# Side-chain replacements in a nanobody against a copper chaperone

The target, a copper chaperone from Acidobacteriota: MMPLDVLFGYAEHPTERCMLAINNLSEVYGIRAVRVDESARQVRVEFDATRLTRVIVQQLLRRTGLDITGEISLIPPQPAPKTDTQPEQPAVR

The starting nanobody binder, numbered sequentially along its chain: QLQLVESGGGLVQAGGSMRLSCAASRNIVDYDVGWHRQAPGKQRELVAKIWLGLTDYADSVKGRFTISRDNTKNTVYLQMNSLKVEDTAVYYCAATDPYGEEPYWGQGTQVTVSS

Predicted complex (target, then binder):
Amino acid sequence: MMPLDVLFGYAEHPTERCMLAINNLSEVYGIRAVRVDESARQVRVEFDATRLTRVIVQQLLRRTGLDITGEISLIPPQPAPKTDTQPEQPAVR
Amino acid sequence: QLQLVESGGGLVQAGGSMRLSCAASRNIVDYDVGWHRQAPGKQRELVAKIWLGLTDYADSVKGRFTISRDNTKNTVYLQMNSLKVEDTAVYYCAATDPYGEEPYWGQGTQVTVSS
């Protein structure tokens, strides 16, 4: 098992129908946890990356009726590189 | 390989009730599962479907039929109430994995509604 955690944003408040399906997502083989933060319009999914992919998890969420706007990075963006910076490894935007 | 076996069909009087079962050979909790029916000389039609608790029904059966699932038995049910002669058909179970490949089909069970 290889646990992975992803965060998605969504645009519209979920309907009761959508929340029913989201609450049942934990029944899907490979889904470990689903947590909805309605104040932030975000949903966090913990899953087994040996069984599911980020793309499949996003597709499952969209099938519930959730209006996913995109994945939110759990790793903060790196600062823009400076001209005289001496990085230990290549900078990534 | 997934196998589906329908059961519960038979002869019933109009106005009566019947429950069909679709037993799967393995876990199908995340599958899109549907009941279809085909009357003689008619095209096969979707009757009801269920995915993660979301249900949808053909207009001709809304309010009379209920699809449900028991994950502990890998079984999907179709409860049919207020049956009509026009509900007479062979009923098929179909299950499609979450990636949308070709559905798996059962062999069907006959439902005959007599007046």

All structures and outcomes here are computed predictions, and none has been tested by experiment.

1. What does L54E, in the binder's CDR2, do to the starting design? The variant is expected to be a much weaker binder. L54 rests against target R17 and A21, whereas with glutamate no reliable complex is predicted. Although a nearby arginine might seem to invite an acid, this spot probably favors nonpolar contact with the alanine and the arginine's hydrocarbon stem. The starting sequence remains the working design.

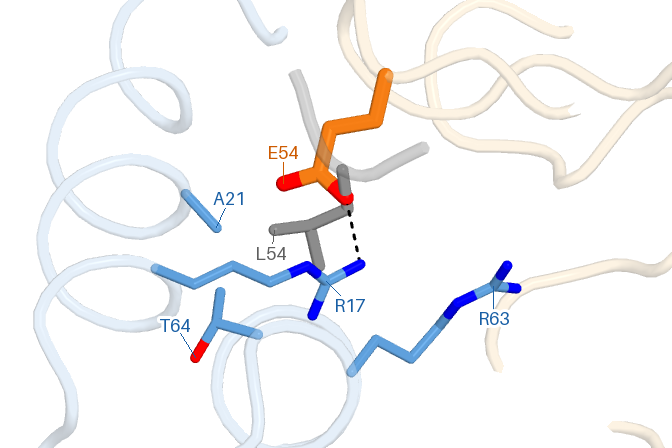
L54E beside target R17, A21, R63 and T64, with the old side chain gray, the new one orange and target residues blue. Throughout, dashed lines are the polar contacts of just the one model drawn; only those that persist from model to model count as bonds in the text.

2. How do D30G in CDR1 and T96I in CDR3 fare together? The variant outperforms the working design in silico and takes its place. Binder D30 lies against target V28, while glycine only grazes V28 and E27. Position 96 has no lasting contact in either form. Target V28 trades binder L52 for P98 as a partner, and binder Y99 gains target L52. CDR3 may be settling more closely, but neither replacement can be credited alone.

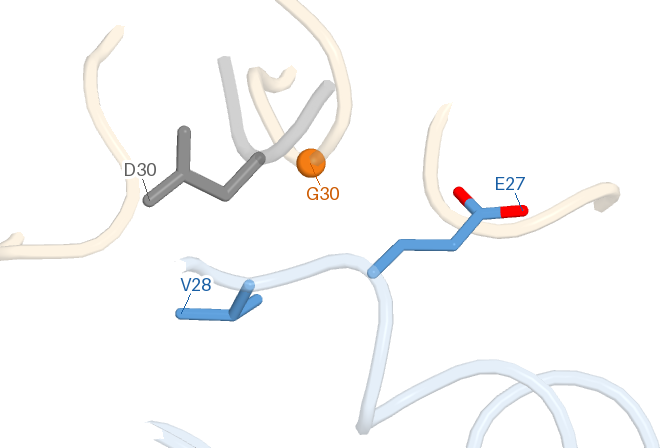
D30G with target E27 and V28.

3. What follows from G53V in CDR2 with Y99H in CDR3? The pair underperforms badly in silico and is dropped. Binder G53 brushes target L20 and N24, and Y99 lies on target L52 and I56, but the variant cannot be placed with confidence. Valine may crowd its loop, or the smaller, more polar histidine may cover the hydrophobic patch poorly.

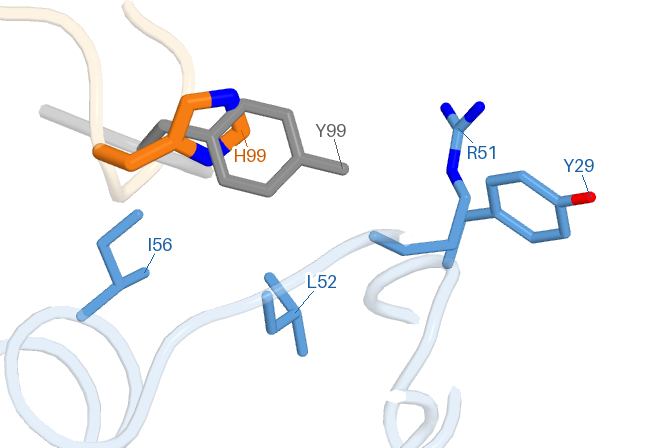
Y99H, with the variant laid onto the earlier design's pose, near target Y29, R51, L52 and I56.

4. Does V29A in CDR1 make a difference? It does: the variant is expected to be a stronger binder and becomes the working design. Valine and alanine both sit against target E27, so the contacts do not explain the gain. One possibility is that a lone methyl group fits beside the charged glutamate more easily than a branched hydrophobic side chain.

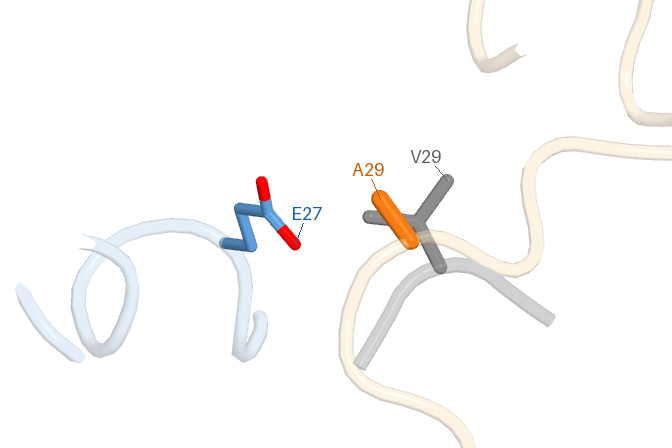
V29A next to target E27.

5. What happens when G30D restores the aspartate and P98I alters CDR3? The variant performs about the same in silico, and neither replacement is kept. Binder D30 turns glycine's glancing touch into contact with target V28 and a hydrogen bond to the target's Y29 backbone. I98 keeps proline's contact with target V28 and adds L60. Binder W51 and L52 gain target L60 and V28, respectively, but Y99 loses target L52 and its own bond to the Y29 backbone. These gains and losses may cancel.

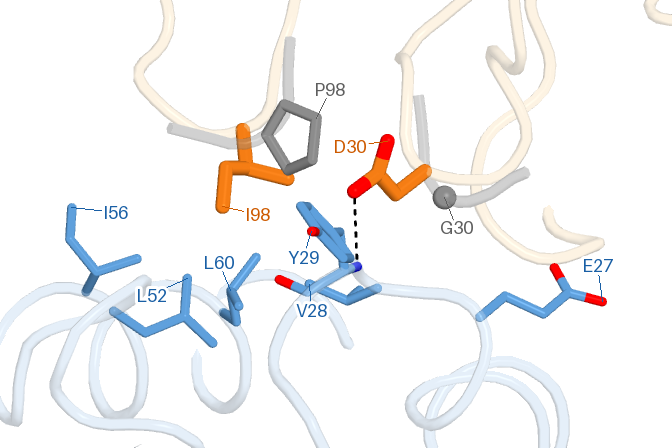
P98I and G30D among target E27, V28, Y29, L52, I56 and L60.

6. How does the binder respond to L54D with Y99I? Much weaker binding is expected, so the working design stands. Binder L54 meets target R17 and A21, while Y99 touches target L52 and hydrogen bonds to the target's Y29 backbone. The variant has no dependable bound arrangement. An acid at position 54 echoes variant 1, though isoleucine's inability to make a side-chain hydrogen bond could also matter.

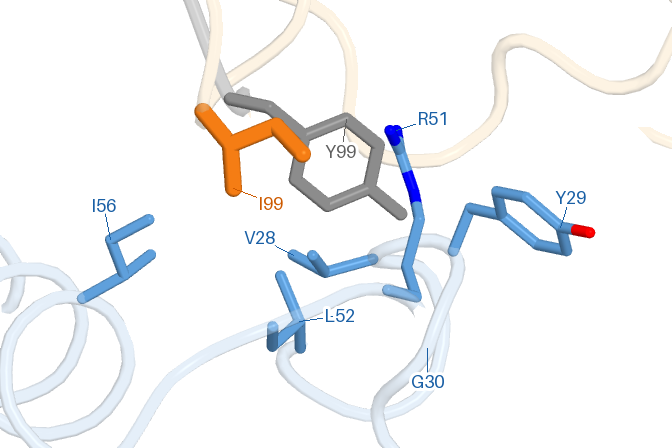
Y99I near target V28, Y29, R51, L52 and I56.

7. What comes of D32Y in CDR1 alongside Y99F? This variant underperforms by a wide margin in silico and is set aside. Binder D32 lies against target R63 and forms a salt bridge with it, and Y99 bonds to the target's Y29 backbone. The replacements remove the charge of one and the hydroxyl of the other, and the binder's placement becomes uncertain. Either loss could be responsible.

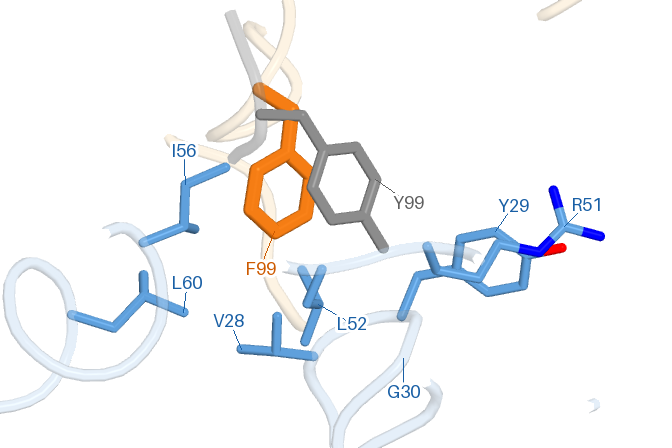
Y99F with target V28, Y29, L52, I56 and L60.

8. What if the same positions take D32P and Y99N? A far weaker binder is again expected, with no trustworthy model of the complex, and the pair is discarded. Proline cannot reproduce the salt bridge to target R63 and may distort CDR1. Asparagine can form hydrogen bonds but lacks the ring that reaches target L52. The two effects cannot be separated here.

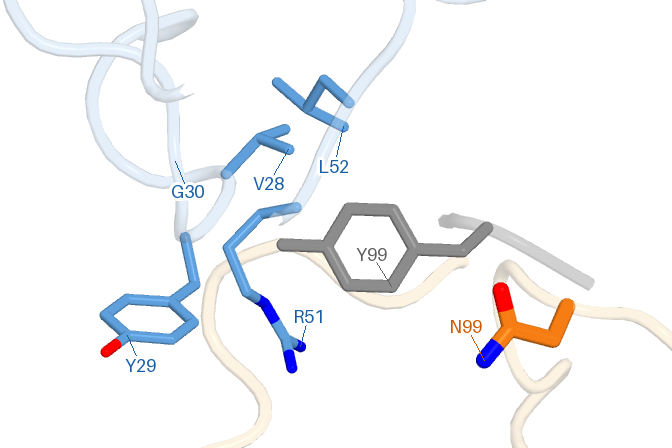
Y99N, with the variant superimposed on the earlier design's pose, beside target V28, Y29, R51 and L52.

9. How does P98I fare when paired with Y31W in CDR1? The variant outperforms the working design in silico, and both replacements are carried forward. Where proline touches target V28, isoleucine spans V28 and L60, although binder Y99 again loses target L52 and the backbone bond to Y29. Neither aromatic residue at position 31 holds a steady contact. Wider hydrophobic coverage plausibly helps, but P98I brings no net gain in variant 5, and W31 may contribute indirectly by shaping its loop.

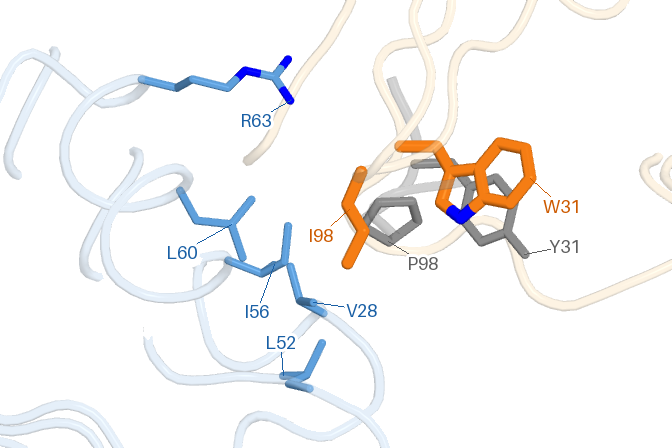
P98I and Y31W with target V28, L52, I56, L60 and R63.

10. What is the effect of A29Y in the binder? It is expected to give a weaker binder, so alanine stays. Tyrosine leans on target E27 just as alanine does, and its ring finds no additional partner. Taken with variant 4, this suggests that the position prefers a small side chain.

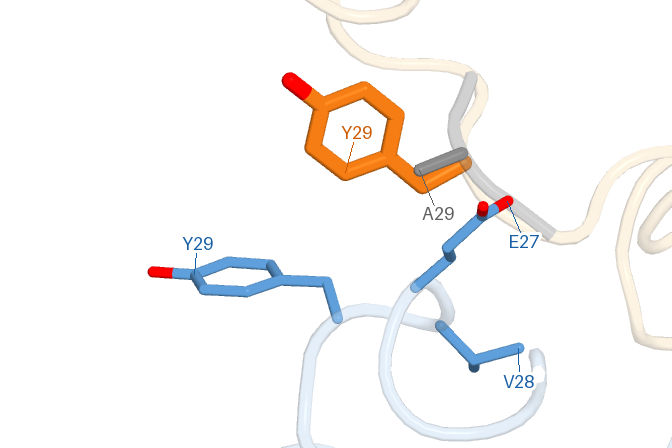
Binder A29Y beside target E27, V28 and Y29.

11. Where does A29D, combined with D56W in CDR2, lead? The combination underperforms in silico and is not retained. Alanine's contact with target E27 gives way to an aspartate that only skims E27 and V28, perhaps because like charges repel. Meanwhile, binder D56 gives up its salt bridge to target R17, and the tryptophan finds no stable contact in return. Either change could account for the decline.

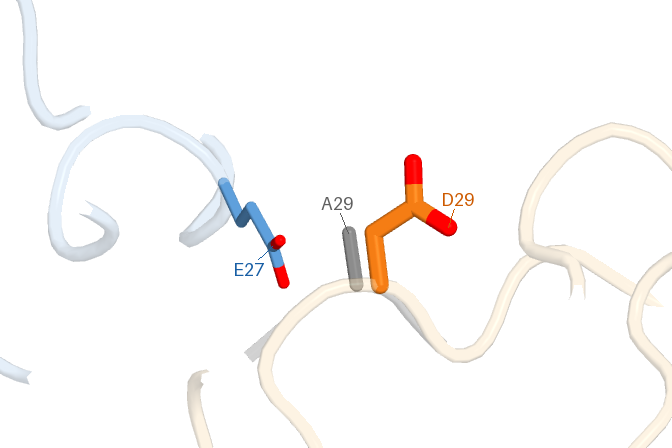
A29D next to target E27.

12. How much does G30S in the binder matter? A great deal: the variant is expected to be a much weaker binder, and glycine is kept. Serine settles against target V28, where glycine only brushes E27 and V28, so the contacts leave the drop unexplained. The loop may now favor a backbone shape suited to glycine, but this is tentative, since variant 5 carries the larger aspartate, in a binder without W31, at no net cost.

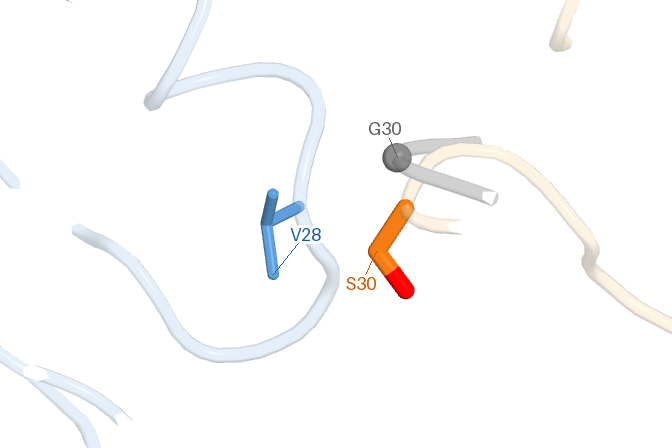
G30S beside target V28.

13. What does G53R bring to CDR2? The variant underperforms the working design in silico and is left behind. Arginine makes fuller contact with target L20 and N24 than glycine does and adds a salt bridge to target E27. However, the backbone hydrogen bond from binder L52 to target N24 disappears. Fitting in the long side chain probably shifts the loop, at a cost that the new contacts do not repay.

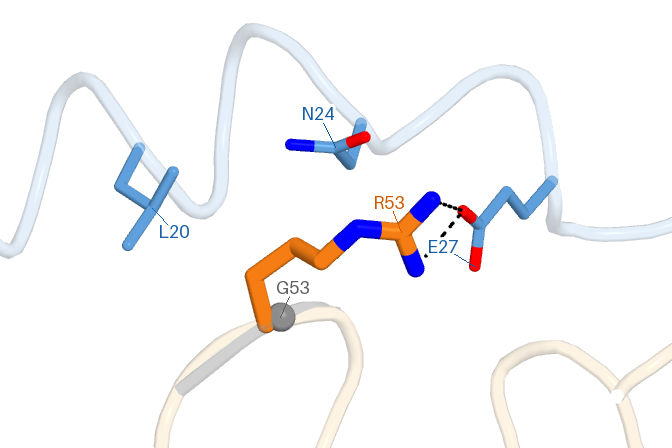
G53R with target L20, N24 and E27.

14. How do A29M and L54Y work as a pair? Weaker binding is expected, and neither is adopted. Methionine adds target V28 to alanine's contact with E27, and binder N27 gains a hydrogen bond to the target's E27 backbone. Tyrosine keeps target R17 but exchanges L20 and A21 for T64, bonding to its backbone. Binder L52 loses target A21 and its bond to N24, and binder D56 loses its salt bridge to R17. The ring may be displacing CDR2, though bulk at position 29 is also suspect.

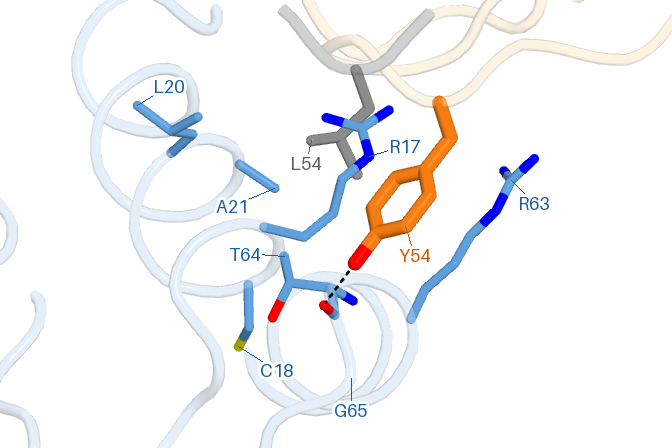
L54Y among target R17, L20, A21, R63 and T64.

15. What about L54P on its own? The variant is roughly level with the working design in silico, and leucine remains. Proline covers the same target residues, R17, L20 and A21, while binder T55 gains a backbone hydrogen bond to R17. This patch appears to accept differently shaped side chains if they are nonpolar and modest in size.

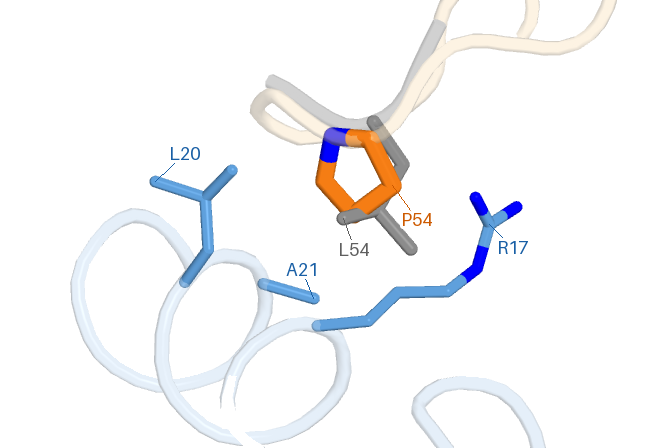
L54P with target R17, L20 and A21.

16. What results from D32W together with L54Q? The variant underperforms severely in silico and is rejected. In the working design, binder D32 pairs with target R63, and L54 covers target R17, L20 and A21. After the replacements, no convincing complex emerges. Tryptophan removes the complementary charge and glutamine brings a polar amide to a largely nonpolar patch, so both are plausible causes.

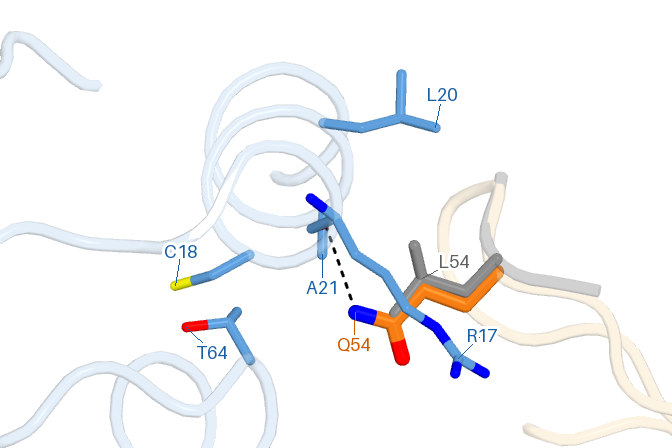
L54Q near target R17, C18, L20, A21 and T64.

17. How does I98Y in CDR3 compare with the working design? It is expected to be a weaker binder, so isoleucine is retained. Tyrosine preserves the contact with target V28 but reaches target L52 in place of L60. A branched aliphatic side chain seems to fit between V28 and L60 better than a long, flat ring with a polar tip.

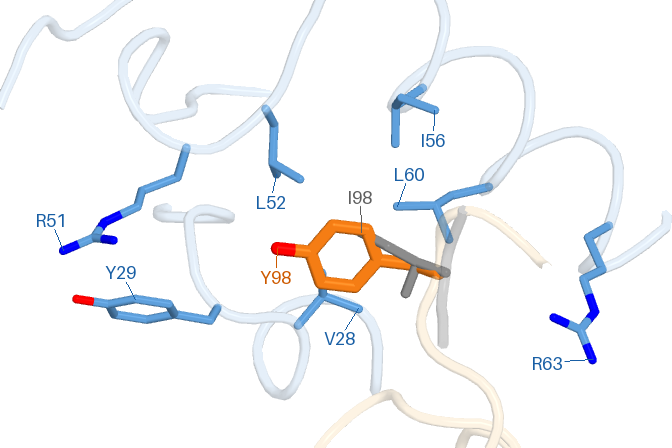
I98Y among target V28, Y29, L52, I56, L60 and R63.

The best design overall is variant 9, which carries V29A, D30G, Y31W, T96I and P98I. It far outperforms the starting design in silico, and its interface is predicted with confidence.

Its sequence: QLQLVESGGGLVQAGGSMRLSCAASRNIAGWDVGWHRQAPGKQRELVAKIWLGLTDYADSVKGRFTISRDNTKNTVYLQMNSLKVEDTAVYYCAAIDIYGEEPYWGQGTQVTVSS

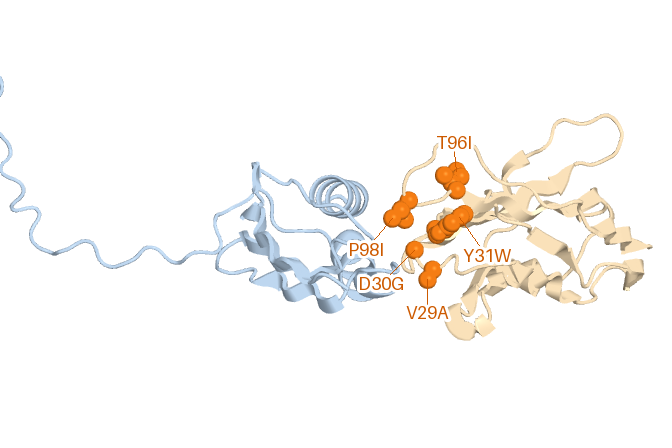
The whole final complex, with the target pale blue, the binder pale orange and side chains that differ from the start as orange spheres.

Against this target, the predictions favor hydrophobic contacts from CDR2 and CDR3, supported by polar pairings. In CDR2, binder W51 lies on target R63 and T64, while binder L52 covers target A21, N24 and L25 and makes a backbone hydrogen bond to N24. Position 54 suits leucine or proline against target R17, L20 and A21. In CDR3, I98 spans target V28 and L60, and Y99 rests on target I56. Binder D32 and D56 supply acids for target R63 and R17, respectively, and framework N71 hydrogen bonds to target E27. The case for binder W51, L52 and N71 rests on contacts alone, since they are never replaced.

The predictions also favor keeping the binder small at three positions, with alanine at 29 and glycine at 30 and 53. They disfavor glutamate, and probably other polar or bulky residues, at 54, as well as tyrosine at 29 or 98. Every variant that replaces D32, D56 or Y99 underperforms in silico, so these residues look worth preserving, although none is changed in isolation. Added contacts that come at the expense of CDR2's existing ones appear to be a poor trade.